# Side-chain requirements of a minibinder against HI_1599

The target, the uncharacterized protein HI_1599 of Haemophilus influenzae, was represented by this sequence: MLPKSSLKETQQALANAIRLGNADPLNGYAASRLAVYTRLVRNNAFGFIDRCFVEAPLHIEPEYWKNAKENFVQNGNAHSPYFQDIAGEFLLFCQEKEIFDTNILALMDFENTQLLAEVSLAKVPEKFEWNRHSVMQLSGAAYLKSYDVDFLSSDFKQFDDTPIQAIIWRDSDFRIQQQILSELDYWLLSYLQEQPNSLENVLSALNTMVEDSTSIIPLLEQVWMKWVTSEVIYPEQR

The 72-residue minibinder began as: RKRELLERYGLRPPTSPEERRLVQEALEEARAIRESVIEFGRKVYQERYREIAAEQLEEVEEVIAVLEALLQ

A model of the two together, with the target as the first chain:
């Protein structure tokens, strides 16, 4: 049998024992002599959680936020010491344990999605040629989300009981952008997410779906141009 | 340098193979954390993420130095 993850398993066991911050499950030396390493792991997790989630904690009593982070570290649900994984693992922990209400968890999902856009390996082109027949794709750094609550219209200050659809994306200047989507926006971007396509083909598909597309065609062309200009859609990358 | 660092943290060197193994495992994990911090810092552009990457790199380098001193 090949040891495919024996080092990984050992690292996880040691990290879990140290994160629990209690009696030494390995030996007395680990608990008393590796305190500096234990602090590194804890500070690592807390630092990233607090840098990813900046709006959601403002709706939570500071003690409850602190306790959630402490429980996350202590219960060994963090499987990786790697920075970009920590925020998503904390979000999953909070969702599975139902630690915060669903409105707060939705805002946390939004903030974690901003991180996903930031670290995406997709290359967003800054300049490109296209025409109505060019096959265009949704950006690999763009994320379509649906929420049962609107925290975006109030700049995160309140949770309106109105379902929204939104897009979060990184542009070619490496800025993280977000926008609430109209029904037509969401339809178009979902369509291109499923299958890259040209403006002409999308217009043809729209014509087969509605009885009278005369008023919708100029709107779709305008929406298409908006998302091209925003770098949310661009020519298909191999 | 070794002595100064260990005295600062109140640590004694490992005295058994089991204790040495635990230090070595922590050192390997700290080195993996360092690589992850470096990789993350290369990917990010927002100031908040650049700042935490720099802070964590400094901290993990110090922890690595402590763990290396324990093994010498």
């Amino acid at each position: 049998m090949l040891p495919k993850s024996s080092l990984k398993e050992t690292q996880q066991a040691l990290a879990n024992a140290i994160r629990l911050g209690n009696a030494d499950p390995l030996n007395g030396y680990a608990a008393s002599r590796l305190a500096v390493y234990t602090r590194l792991v804890r500070n690592n997790a807390f630092g990233f959680i607090d840098r990813c989630f900046v709006e959601a904690p403002l709706h939570i009593e500071p003690e409850y936020w602190k306790n959630a982070k402490e429980n996350f570290v202590q219960n060994g649900n963090a499987h990786s010491p790697y920075f970009q994984d920590i925020a998503g693992e904390f979000l999953l922990f909070c969702q599975e344990k139902e630690i915060f209400d669903t409105n707060i968890l939705a805002l946390m999902d939004f903030e974690n999605t901003q991180l996903l856009a930031e670290v995406s390996l997709a290359k967003v082109p800054e300049k490109f040629e296209w025409n109505r027949h060019s096959v265009m794709q949704l950006s690999g750094a763009a994320y379509l989300k649906s929420y049962d609550v609107d925290f975006l219209s109030s700049d995160f200050k309140q949770f309106d009981d109105t379902p929204i659809q939104a897009i979060i994306w990184r542009d070619s200047d490496f800025r993280i952008q977000q926008q609430i989507l109209s029904e037509l926006d969401y339809w178009l971007l979902s369509y291109l997410q499923e299958q890259p396509n040209s403006l002409e083909n999308v217009l043809s598909a729209l014509n087969t779906m509605v009885e009278d597309s005369t008023s919708i065609i100029p709107l779709l062309e305008q929406v298409w141009m908006k998302w091209v200009t925003s770098e949310v859609i661009y020519p298909e990358q191999r | 340098r070794k002595r100064e660092l260990l005295e600062r943290y109140g640590l004694r060197p490992p005295t058994s193979p089991e204790e040495r193994r635990l230090v070595q495992e922590a050192l390997e994990e700290a080195r993996a954390i360092r690589e992850s911090v470096i990789e993350f810092g290369r990917k990010v552009y927002q100031e908040r993420y650049r700042e935490i990457a720099a802070e964590q790199l400094e901290e993990v380098e110090e922890v690595i130095a402590v763990l290396e001193a324990l093994l010498q």

The site was largely helical. One stretch of the target, from Tyr29 to Cys52, mixed hydrophobic side chains with arginines and asparagines. It was joined by target Pro81 to Gln84, a helix bearing Leu115, Glu118 and Val119, and Phe174 on a strand. The three-helix binder met this surface mainly through helices 2 and 3 and the loop between them.

All structures and effects on binding described here were computed, and none was measured experimentally. Each step introduced mutations into the parent sequence, the best binder up to that point.

## Step 1: Glu19Ile/Glu28Gln/Ile52Met

Glu19Ile/Glu28Gln/Ile52Met was predicted to hurt binding severely. In the parent sequence, Glu19 on helix 2 lay against target Tyr29, Glu28 had no steady partner, and Ile52 on helix 3 sat against target Gly47, Phe48 and Arg51. The variant could not be placed reliably. The longer methionine may have fitted poorly, but its effect could not be separated from the others.

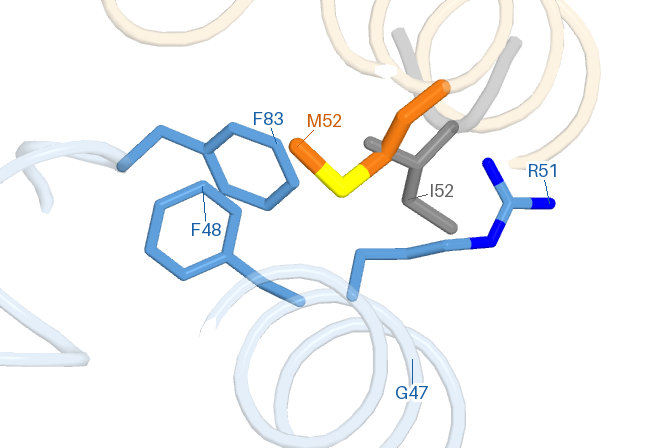
Ile52Met beside target Gly47, Phe48, Arg51 and Phe83, with the old side chain gray, the new one orange and target residues blue. Each close-up shows one of several predicted models, with close polar atoms joined by dashes; a bond that most other predictions lack is treated as absent in the text.

## Step 2: Val63Thr/Leu67Tyr

The Val63Thr/Leu67Tyr variant was expected to bind about as well as the parent sequence, which was retained. On helix 3, Thr63 kept valine's contact with target Leu40 but lost target Tyr37. Tyr67 reached target Leu34 and Tyr37, where leucine had only grazed Leu34, so the gain and loss may have cancelled.

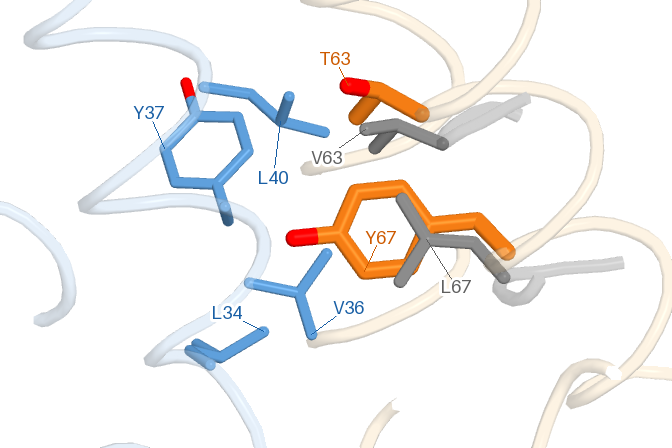
Val63Thr/Leu67Tyr with target Leu34, Val36, Tyr37 and Leu40.

## Step 3: Val44Pro/Tyr49Phe/Ile52Val

Relative to the parent sequence, Val44Pro/Tyr49Phe/Ile52Val was predicted to disfavor complex formation strongly. Binder Val44 and Tyr49 had both rested on target Glu118, with Tyr49 also touching target Cys52 and Leu115. No dependable complex emerged. Proline may have distorted the loop that hydrogen-bonded to target Glu118, although the tyrosine hydroxyl and a methyl group of binder Ile52 were removed at the same time.

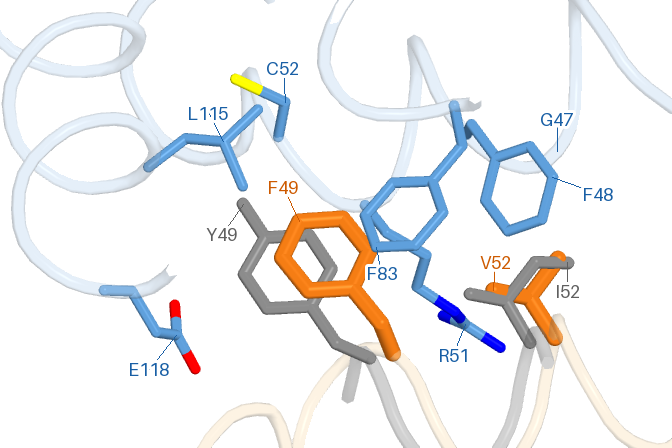
Tyr49Phe/Ile52Val among target residues including Phe48, Arg51, Cys52, Leu115 and Glu118.

## Step 4: Ala32Arg/Gln56Arg/Leu67Tyr

With Ala32Arg/Gln56Arg/Leu67Tyr, the modelled interaction was favored, and this variant became the parent sequence. On helix 3, Arg56 preserved glutamine's packing against target Asn44 and Phe83, reached Asn43 and hydrogen-bonded to Asn44. A long aliphatic stem with a hydrogen-bonding tip plausibly suited this mixed surface. Binder Tyr67 met target Val36, while Arg32 on helix 2 found no steady partner. No single mutation could be credited.

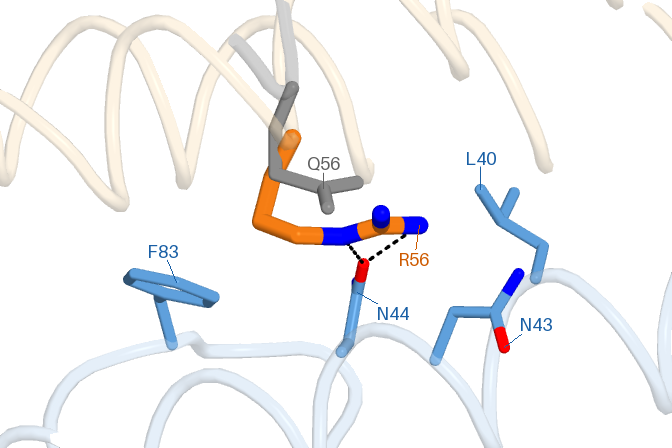
Gln56Arg with target Leu40, Asn43, Asn44 and Phe83.

## Step 5: Gln46Lys/Ile52Trp

Swapped into the parent sequence, Gln46Lys/Ile52Trp greatly impaired predicted binding. Gln46 in the binder loop had hydrogen-bonded to target Glu118 through both backbone and side chain, and binder Ile52 had fitted against target Gly47, Phe48, Arg51 and Phe83. Without a reliable structure, the cause remained open. Lysine may have lacked glutamine's bonding geometry despite its complementary charge, or tryptophan may have been too bulky.

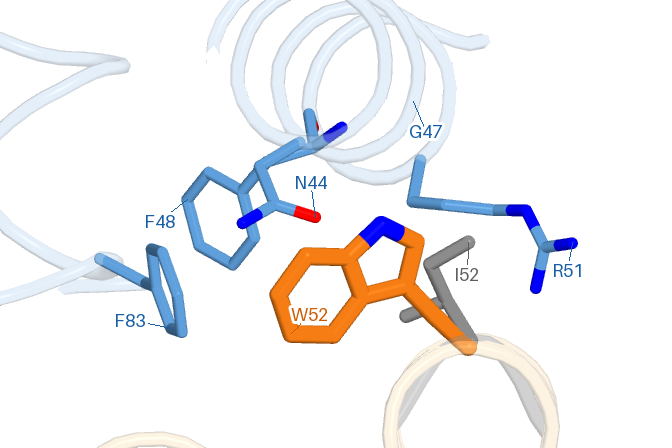
Ile52Trp with target Asn44, Gly47, Phe48, Arg51 and Phe83.

## Step 6: Pro14Trp/Ile33Met/Phe40Asp

Pro14Trp/Ile33Met/Phe40Asp did great harm to computed binding, and the binder's placement became uncertain. Phe40 on helix 2 had nestled among target Phe48, Phe83, Gln84, Leu115 and Val119. Burying a carboxylate in that mostly nonpolar pocket was probably costly. The accompanying mutations may also have contributed, since binder Ile33 had covered target Tyr37 and Leu40, and binder Pro14 had brushed target Tyr29.

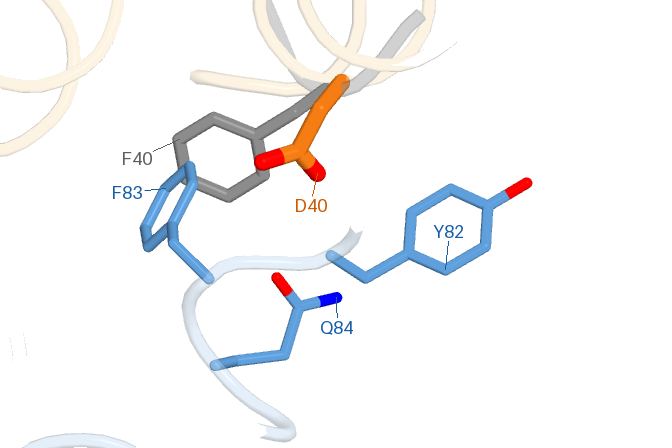
Phe40Asp near target Tyr82, Phe83 and Gln84, with the old binder laid onto the new pose.

## Step 7: Leu22Glu/Val60Ala

The Leu22Glu/Val60Ala variant was predicted to bind more avidly than the parent sequence and replaced it. On helix 2, position 22 shifted from target Ala30 to Leu34, while on helix 3 the smaller Ala60 still touched target Leu40. Binder Glu19 left target Tyr29 for a salt bridge with Arg33, and binder Val63 regained target Leu40. This suggested a resettling of the helices, which either mutation could have caused.

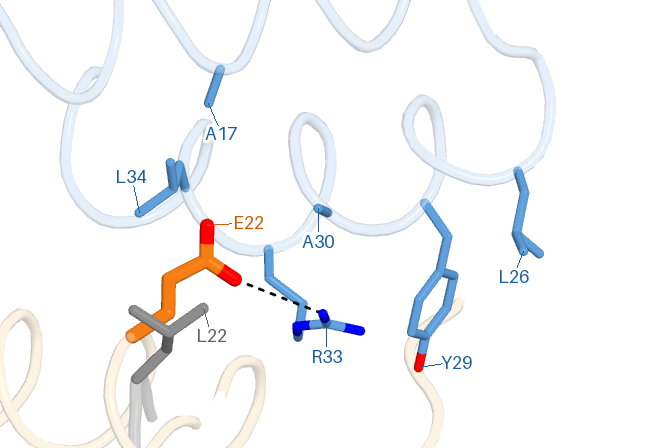
Leu22Glu among target residues including Leu26, Ala30, Arg33 and Leu34.

## Step 8: Arg12Thr/Glu22Lys/Glu29Gly

Arg12Thr/Glu22Lys/Glu29Gly seemed to leave modelled complex formation essentially unaffected and was not kept. In the binder's first loop, Thr12 retained the backbone hydrogen bond to target Tyr29 without arginine's packing. Lys22 still touched target Leu34, suggesting that a negative charge was not essential there. Binder Gly29 largely withdrew from target Tyr37, which binder Ala30 took up.

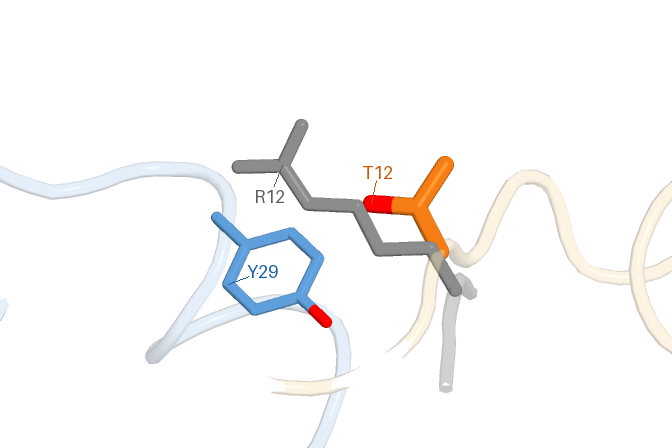
Arg12Thr beside target Tyr29.

## Step 9: Tyr9Glu/Val63Met

With Tyr9Glu/Val63Met, the predicted interaction was strongly disfavored. On helix 1, Glu9 traded tyrosine's packing against target Val36 for a salt bridge with Arg39, while on helix 3 Met63 kept target Val36 and Leu40. The bridge between binder Glu19 and target Arg33 disappeared. The new ion pair may have been poor compensation for these losses, or methionine may have displaced its helix.

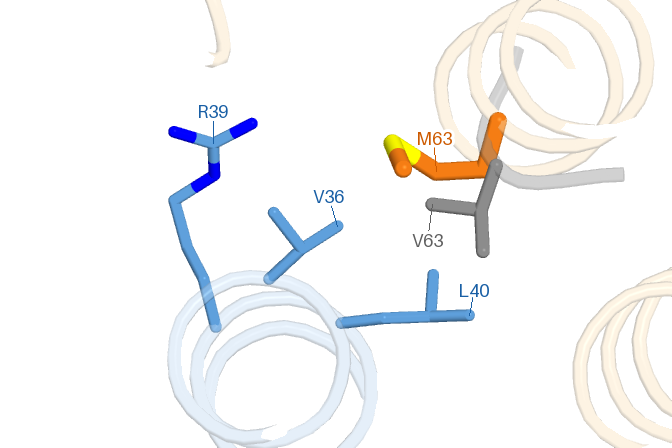
Val63Met with target Val36, Arg39 and Leu40.

## Step 10: Val37Ile/Glu59Asp/Tyr67Leu

Introduced into the parent sequence, Val37Ile/Glu59Asp/Tyr67Leu scarcely altered computed binding and was not adopted. Ile37 on helix 2 stayed against target Phe83. Asp59 on helix 3 exchanged a hydrogen bond to target Asn43 for a salt bridge with Arg39. Leu67 gave up tyrosine's hydrogen bonds to the backbone of target Arg33 and Tyr37, which were therefore apparently either dispensable or compensated.

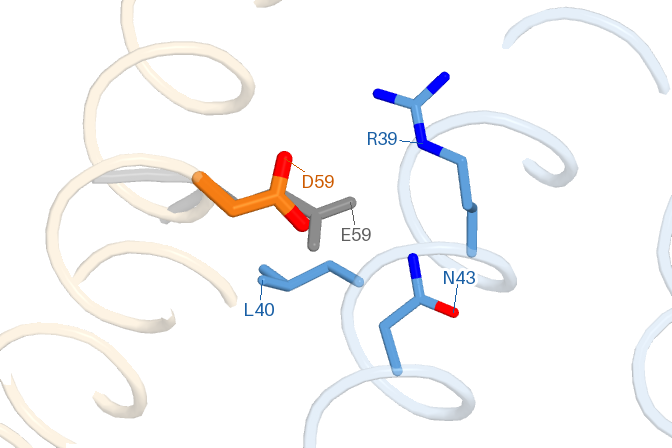
Glu59Asp with target Arg39, Leu40 and Asn43.

## Step 11: Ile52Val/Arg56Asn

Ile52Val/Arg56Asn was predicted to hurt binding. Val52 no longer reached target Phe83, and Asn56 lost target Asn43, although it hydrogen-bonded to both the side chain and backbone of Asn44. The salt bridge from binder Glu19 to target Arg33 also broke. Shortening two neighbors on helix 3 may have removed more packing than hydrogen bonding could repay.

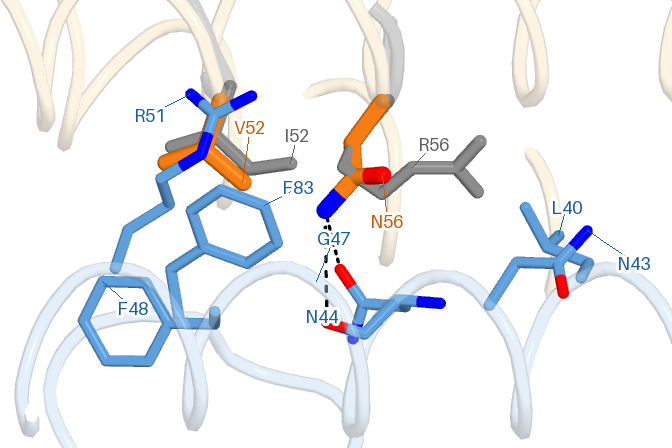
Ile52Val/Arg56Asn among target residues including Asn43, Asn44, Phe48 and Phe83.

## Step 12: Val23His/Glu29Gly/Ile52Val

The Val23His/Glu29Gly/Ile52Val variant was expected to bind slightly more avidly and became the parent sequence. His23 on helix 2 lay against target Arg33, which valine had hardly reached, and binder Gly29 again ceded target Tyr37 to binder Ala30. Val52 kept target Gly47, Phe48 and Arg51 but lost Phe83. Its tolerance here suggested that the losses in steps 3 and 11 depended on the accompanying mutations.

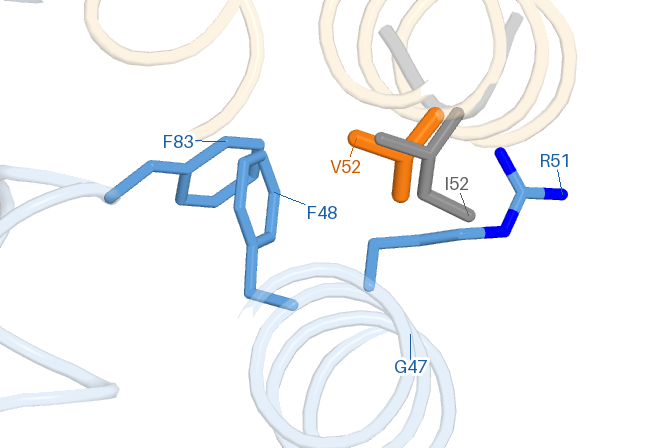
Ile52Val with target Gly47, Phe48, Arg51 and Phe83.

## Step 13: Arg12Phe/Ala26Met/Glu59Trp

Relative to the parent sequence, Arg12Phe/Ala26Met/Glu59Trp sharply disfavored predicted complex formation. Binder Arg12 had engaged target Tyr29, binder Ala26 had faced target Tyr37, and binder Glu59 had lain across target Leu40 while hydrogen-bonding to Asn43. No trustworthy arrangement was found, so crowding by the bulky replacements and loss of that hydrogen bond remained only possible causes.

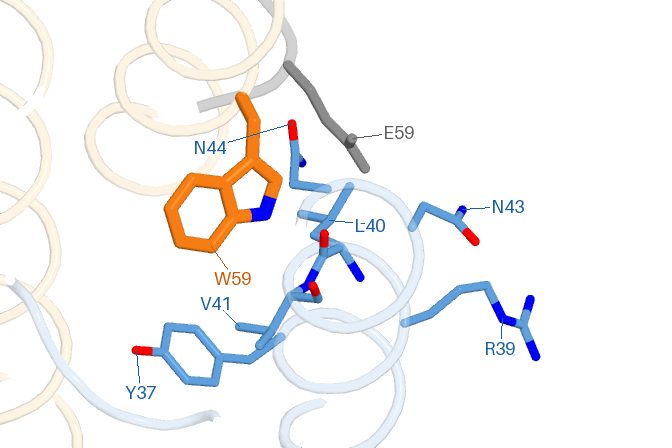
Glu59Trp among target residues including Arg39, Leu40 and Asn43.

## Step 14: Ser36Ile/Glu59Phe/Val63Tyr

With Ser36Ile/Glu59Phe/Val63Tyr, the computed interaction was heavily disfavored, and no binding mode could be assigned with confidence. Ser36 on helix 2 had hydrogen-bonded to the backbone of target Pro81 and Phe83, which an isoleucine side chain cannot do. Aromatic rings at binder positions 59 and 63 may also have crowded target Leu40, which both earlier side chains had touched.

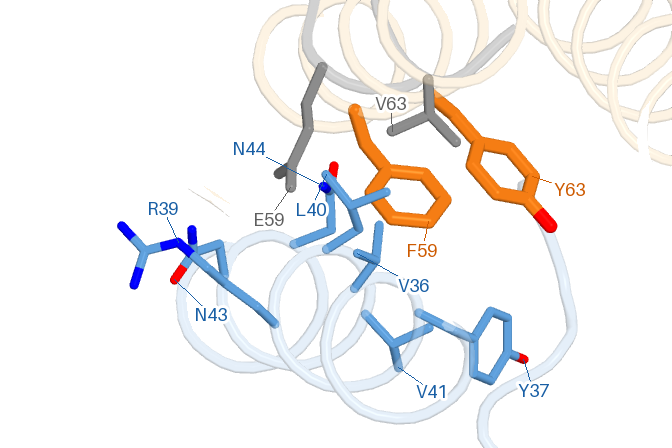
Glu59Phe/Val63Tyr among target residues including Val36, Leu40 and Asn43.

## Step 15: Tyr9Glu/His23Thr/Val63Phe

Placed in the parent sequence, Tyr9Glu/His23Thr/Val63Phe impaired predicted binding. Glu9 paired with target Arg39 while keeping Val36, Thr23 replaced histidine's packing on target Arg33 with a hydrogen bond, and Phe63 retained target Val36 and Leu40. These contacts did not explain the decline. As in step 9, glutamate at position 9 accompanied a larger residue at 63, leaving their effects entangled.

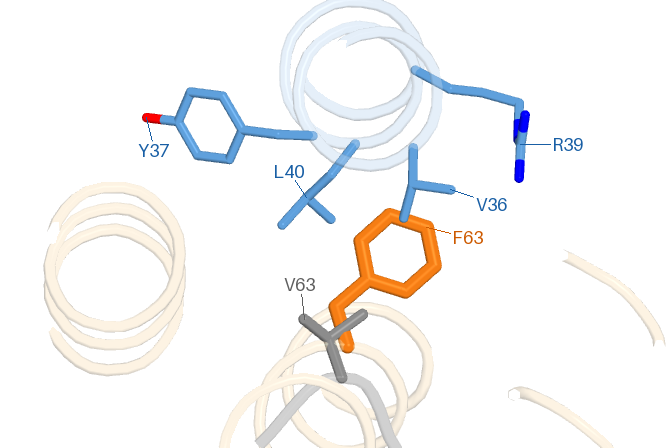
Val63Phe with target Val36, Tyr37, Arg39 and Leu40.

## Step 16: Ala26Trp/Ala30Met/Ile33Met

Ala26Trp/Ala30Met/Ile33Met weakened modelled binding. Along helix 2, Trp26 left target Tyr37 for target Ala30, Arg33 and Leu34, Met30 added target Leu40, and Met33 added target Tyr37 and Val41. Farther away, target Arg51 lost a backbone hydrogen bond from binder Arg48 and a salt bridge with binder Glu51. The thicker helix face may have gained local packing at the expense of the overall fit.

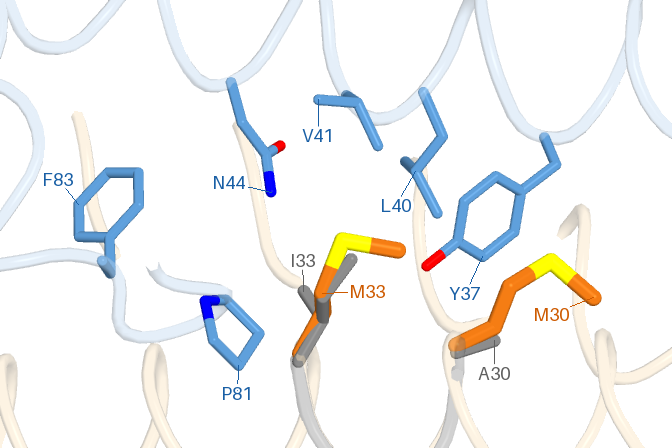
Ala30Met/Ile33Met among target residues including Tyr37, Leu40 and Val41.

## Step 17: Tyr45Asn/Tyr49Ile/Tyr67Trp

The Tyr45Asn/Tyr49Ile/Tyr67Trp variant was predicted to bind far less avidly than the parent sequence. Tyr45 in the binder loop had touched target Phe174, Tyr49 had covered target Leu115 and Glu118, and Tyr67 had hydrogen-bonded to the target backbone. The variant's position was unresolved. Since Tyr67 had been replaced without net cost in step 10, lost aromatic packing near the loop was a plausible cause, as was tryptophan's bulk.

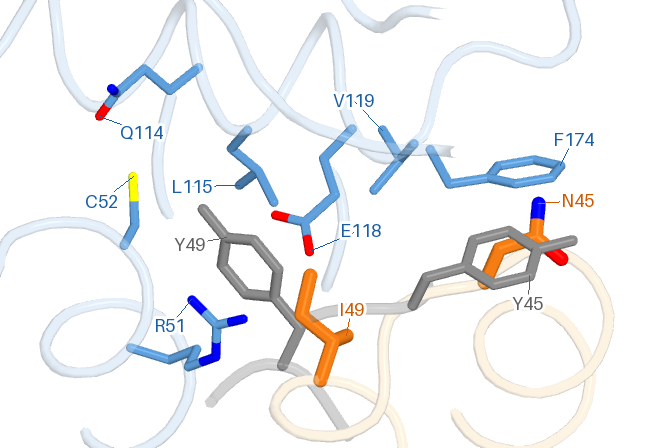
Tyr45Asn/Tyr49Ile among target residues including Leu115, Glu118 and Phe174.

## Step 18: Tyr9Asn/Arg12Thr/Ser36Gly

Tyr9Asn/Arg12Thr/Ser36Gly left predicted complex formation about the same, and the parent sequence stood. Asn9 kept target Val36 and hydrogen-bonded to Arg39, while the backbone of Thr12 switched from target Tyr29 to Arg33. Gly36 lost serine's hydrogen bonds to target Pro81 and Phe83. Neither the ring at binder position 9 nor the hydroxyl at 36 appeared indispensable in this combination.

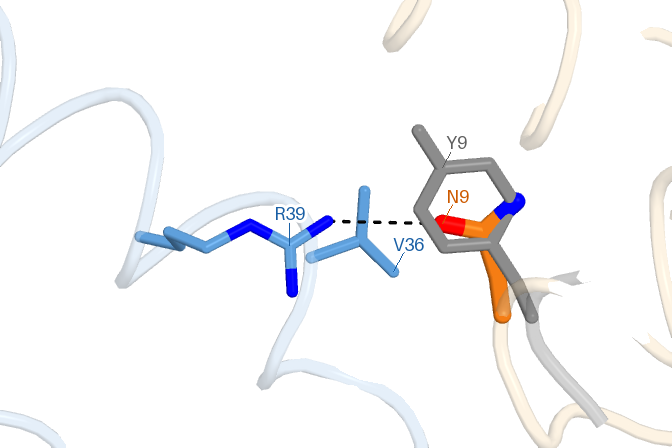
Tyr9Asn with target Val36 and Arg39.

## Step 19: Arg12Ser/Glu59Asp/Ala60Val

With Arg12Ser/Glu59Asp/Ala60Val, the modelled interaction was slightly disfavored. Ser12 hydrogen-bonded to target Arg33 instead of Tyr29, Asp59 abandoned target Leu40 and Asn43 for a salt bridge with Arg39, and Val60 stayed on target Leu40. Binder Gln46 also lost its side-chain hydrogen bond to target Glu118. The new polar contacts may have fallen just short of replacing the old ones.

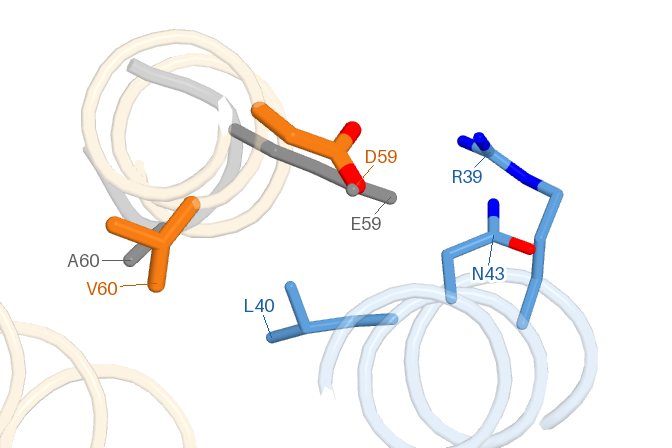
Glu59Asp/Ala60Val with target Arg39, Leu40 and Asn43.

## The accumulated mutations

The best design arose in step 12 and had the sequence: RKRELLERYGLRPPTSPEERREHQEALEGARRIRESVIEFGRKVYQERYREVAAERLEEAEEVIAVYEALLQ

It carried Leu22Glu/Val23His/Glu29Gly/Ala32Arg/Ile52Val/Gln56Arg/Val60Ala/Leu67Tyr, gathered in steps 4, 7 and 12. Its predicted binding was far better than that of the starting design, and its interface was modelled with confidence.

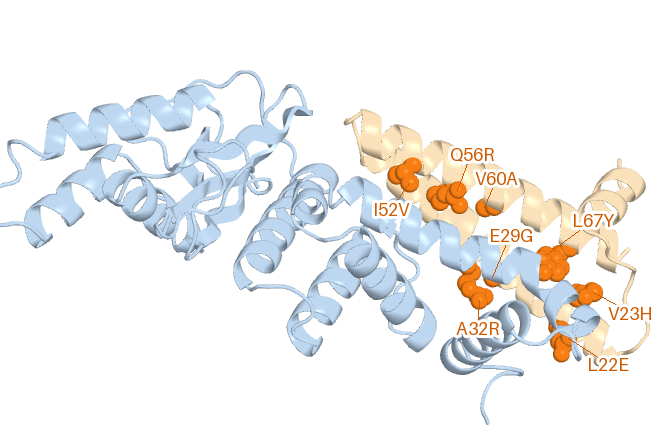
The whole final complex, with the target pale blue, the binder pale orange and side chains that differ from the start as orange spheres.

## What the target wants from a binder

The predictions favored keeping the end of helix 2, the following loop and the start of helix 3 intact. There, aromatic Phe40 filled the pocket around target Phe48, Phe83 and Leu115, Tyr45 and Tyr49 covered target Phe174 and Leu115, and Gln46 and the loop backbone hydrogen-bonded to target Glu118. Every variant that altered these binder residues fared far worse, though always with other mutations present.

Along helix 3, the favored pattern was valine or isoleucine at 52, acids at 51 and 55 for target Arg51, arginine at 56 for target Asn44 and Phe83, and glutamate at 59 for target Asn43. Compact residues at 60 and 63 suited target Leu40. On helix 2, Glu19 and His23 engaged target Arg33, and alanines at 26 and 30 accommodated target Tyr37. Binder positions 12, 22, 36 and 67 each accepted some variation.

The predictions argued against charge at binder position 40, glutamate at 9, and added bulk at 26, 30, 33, 52, 59 or 63, although none of these was tested alone. Overall, they favored a close fit along both helices over larger side chains that merely added local contacts.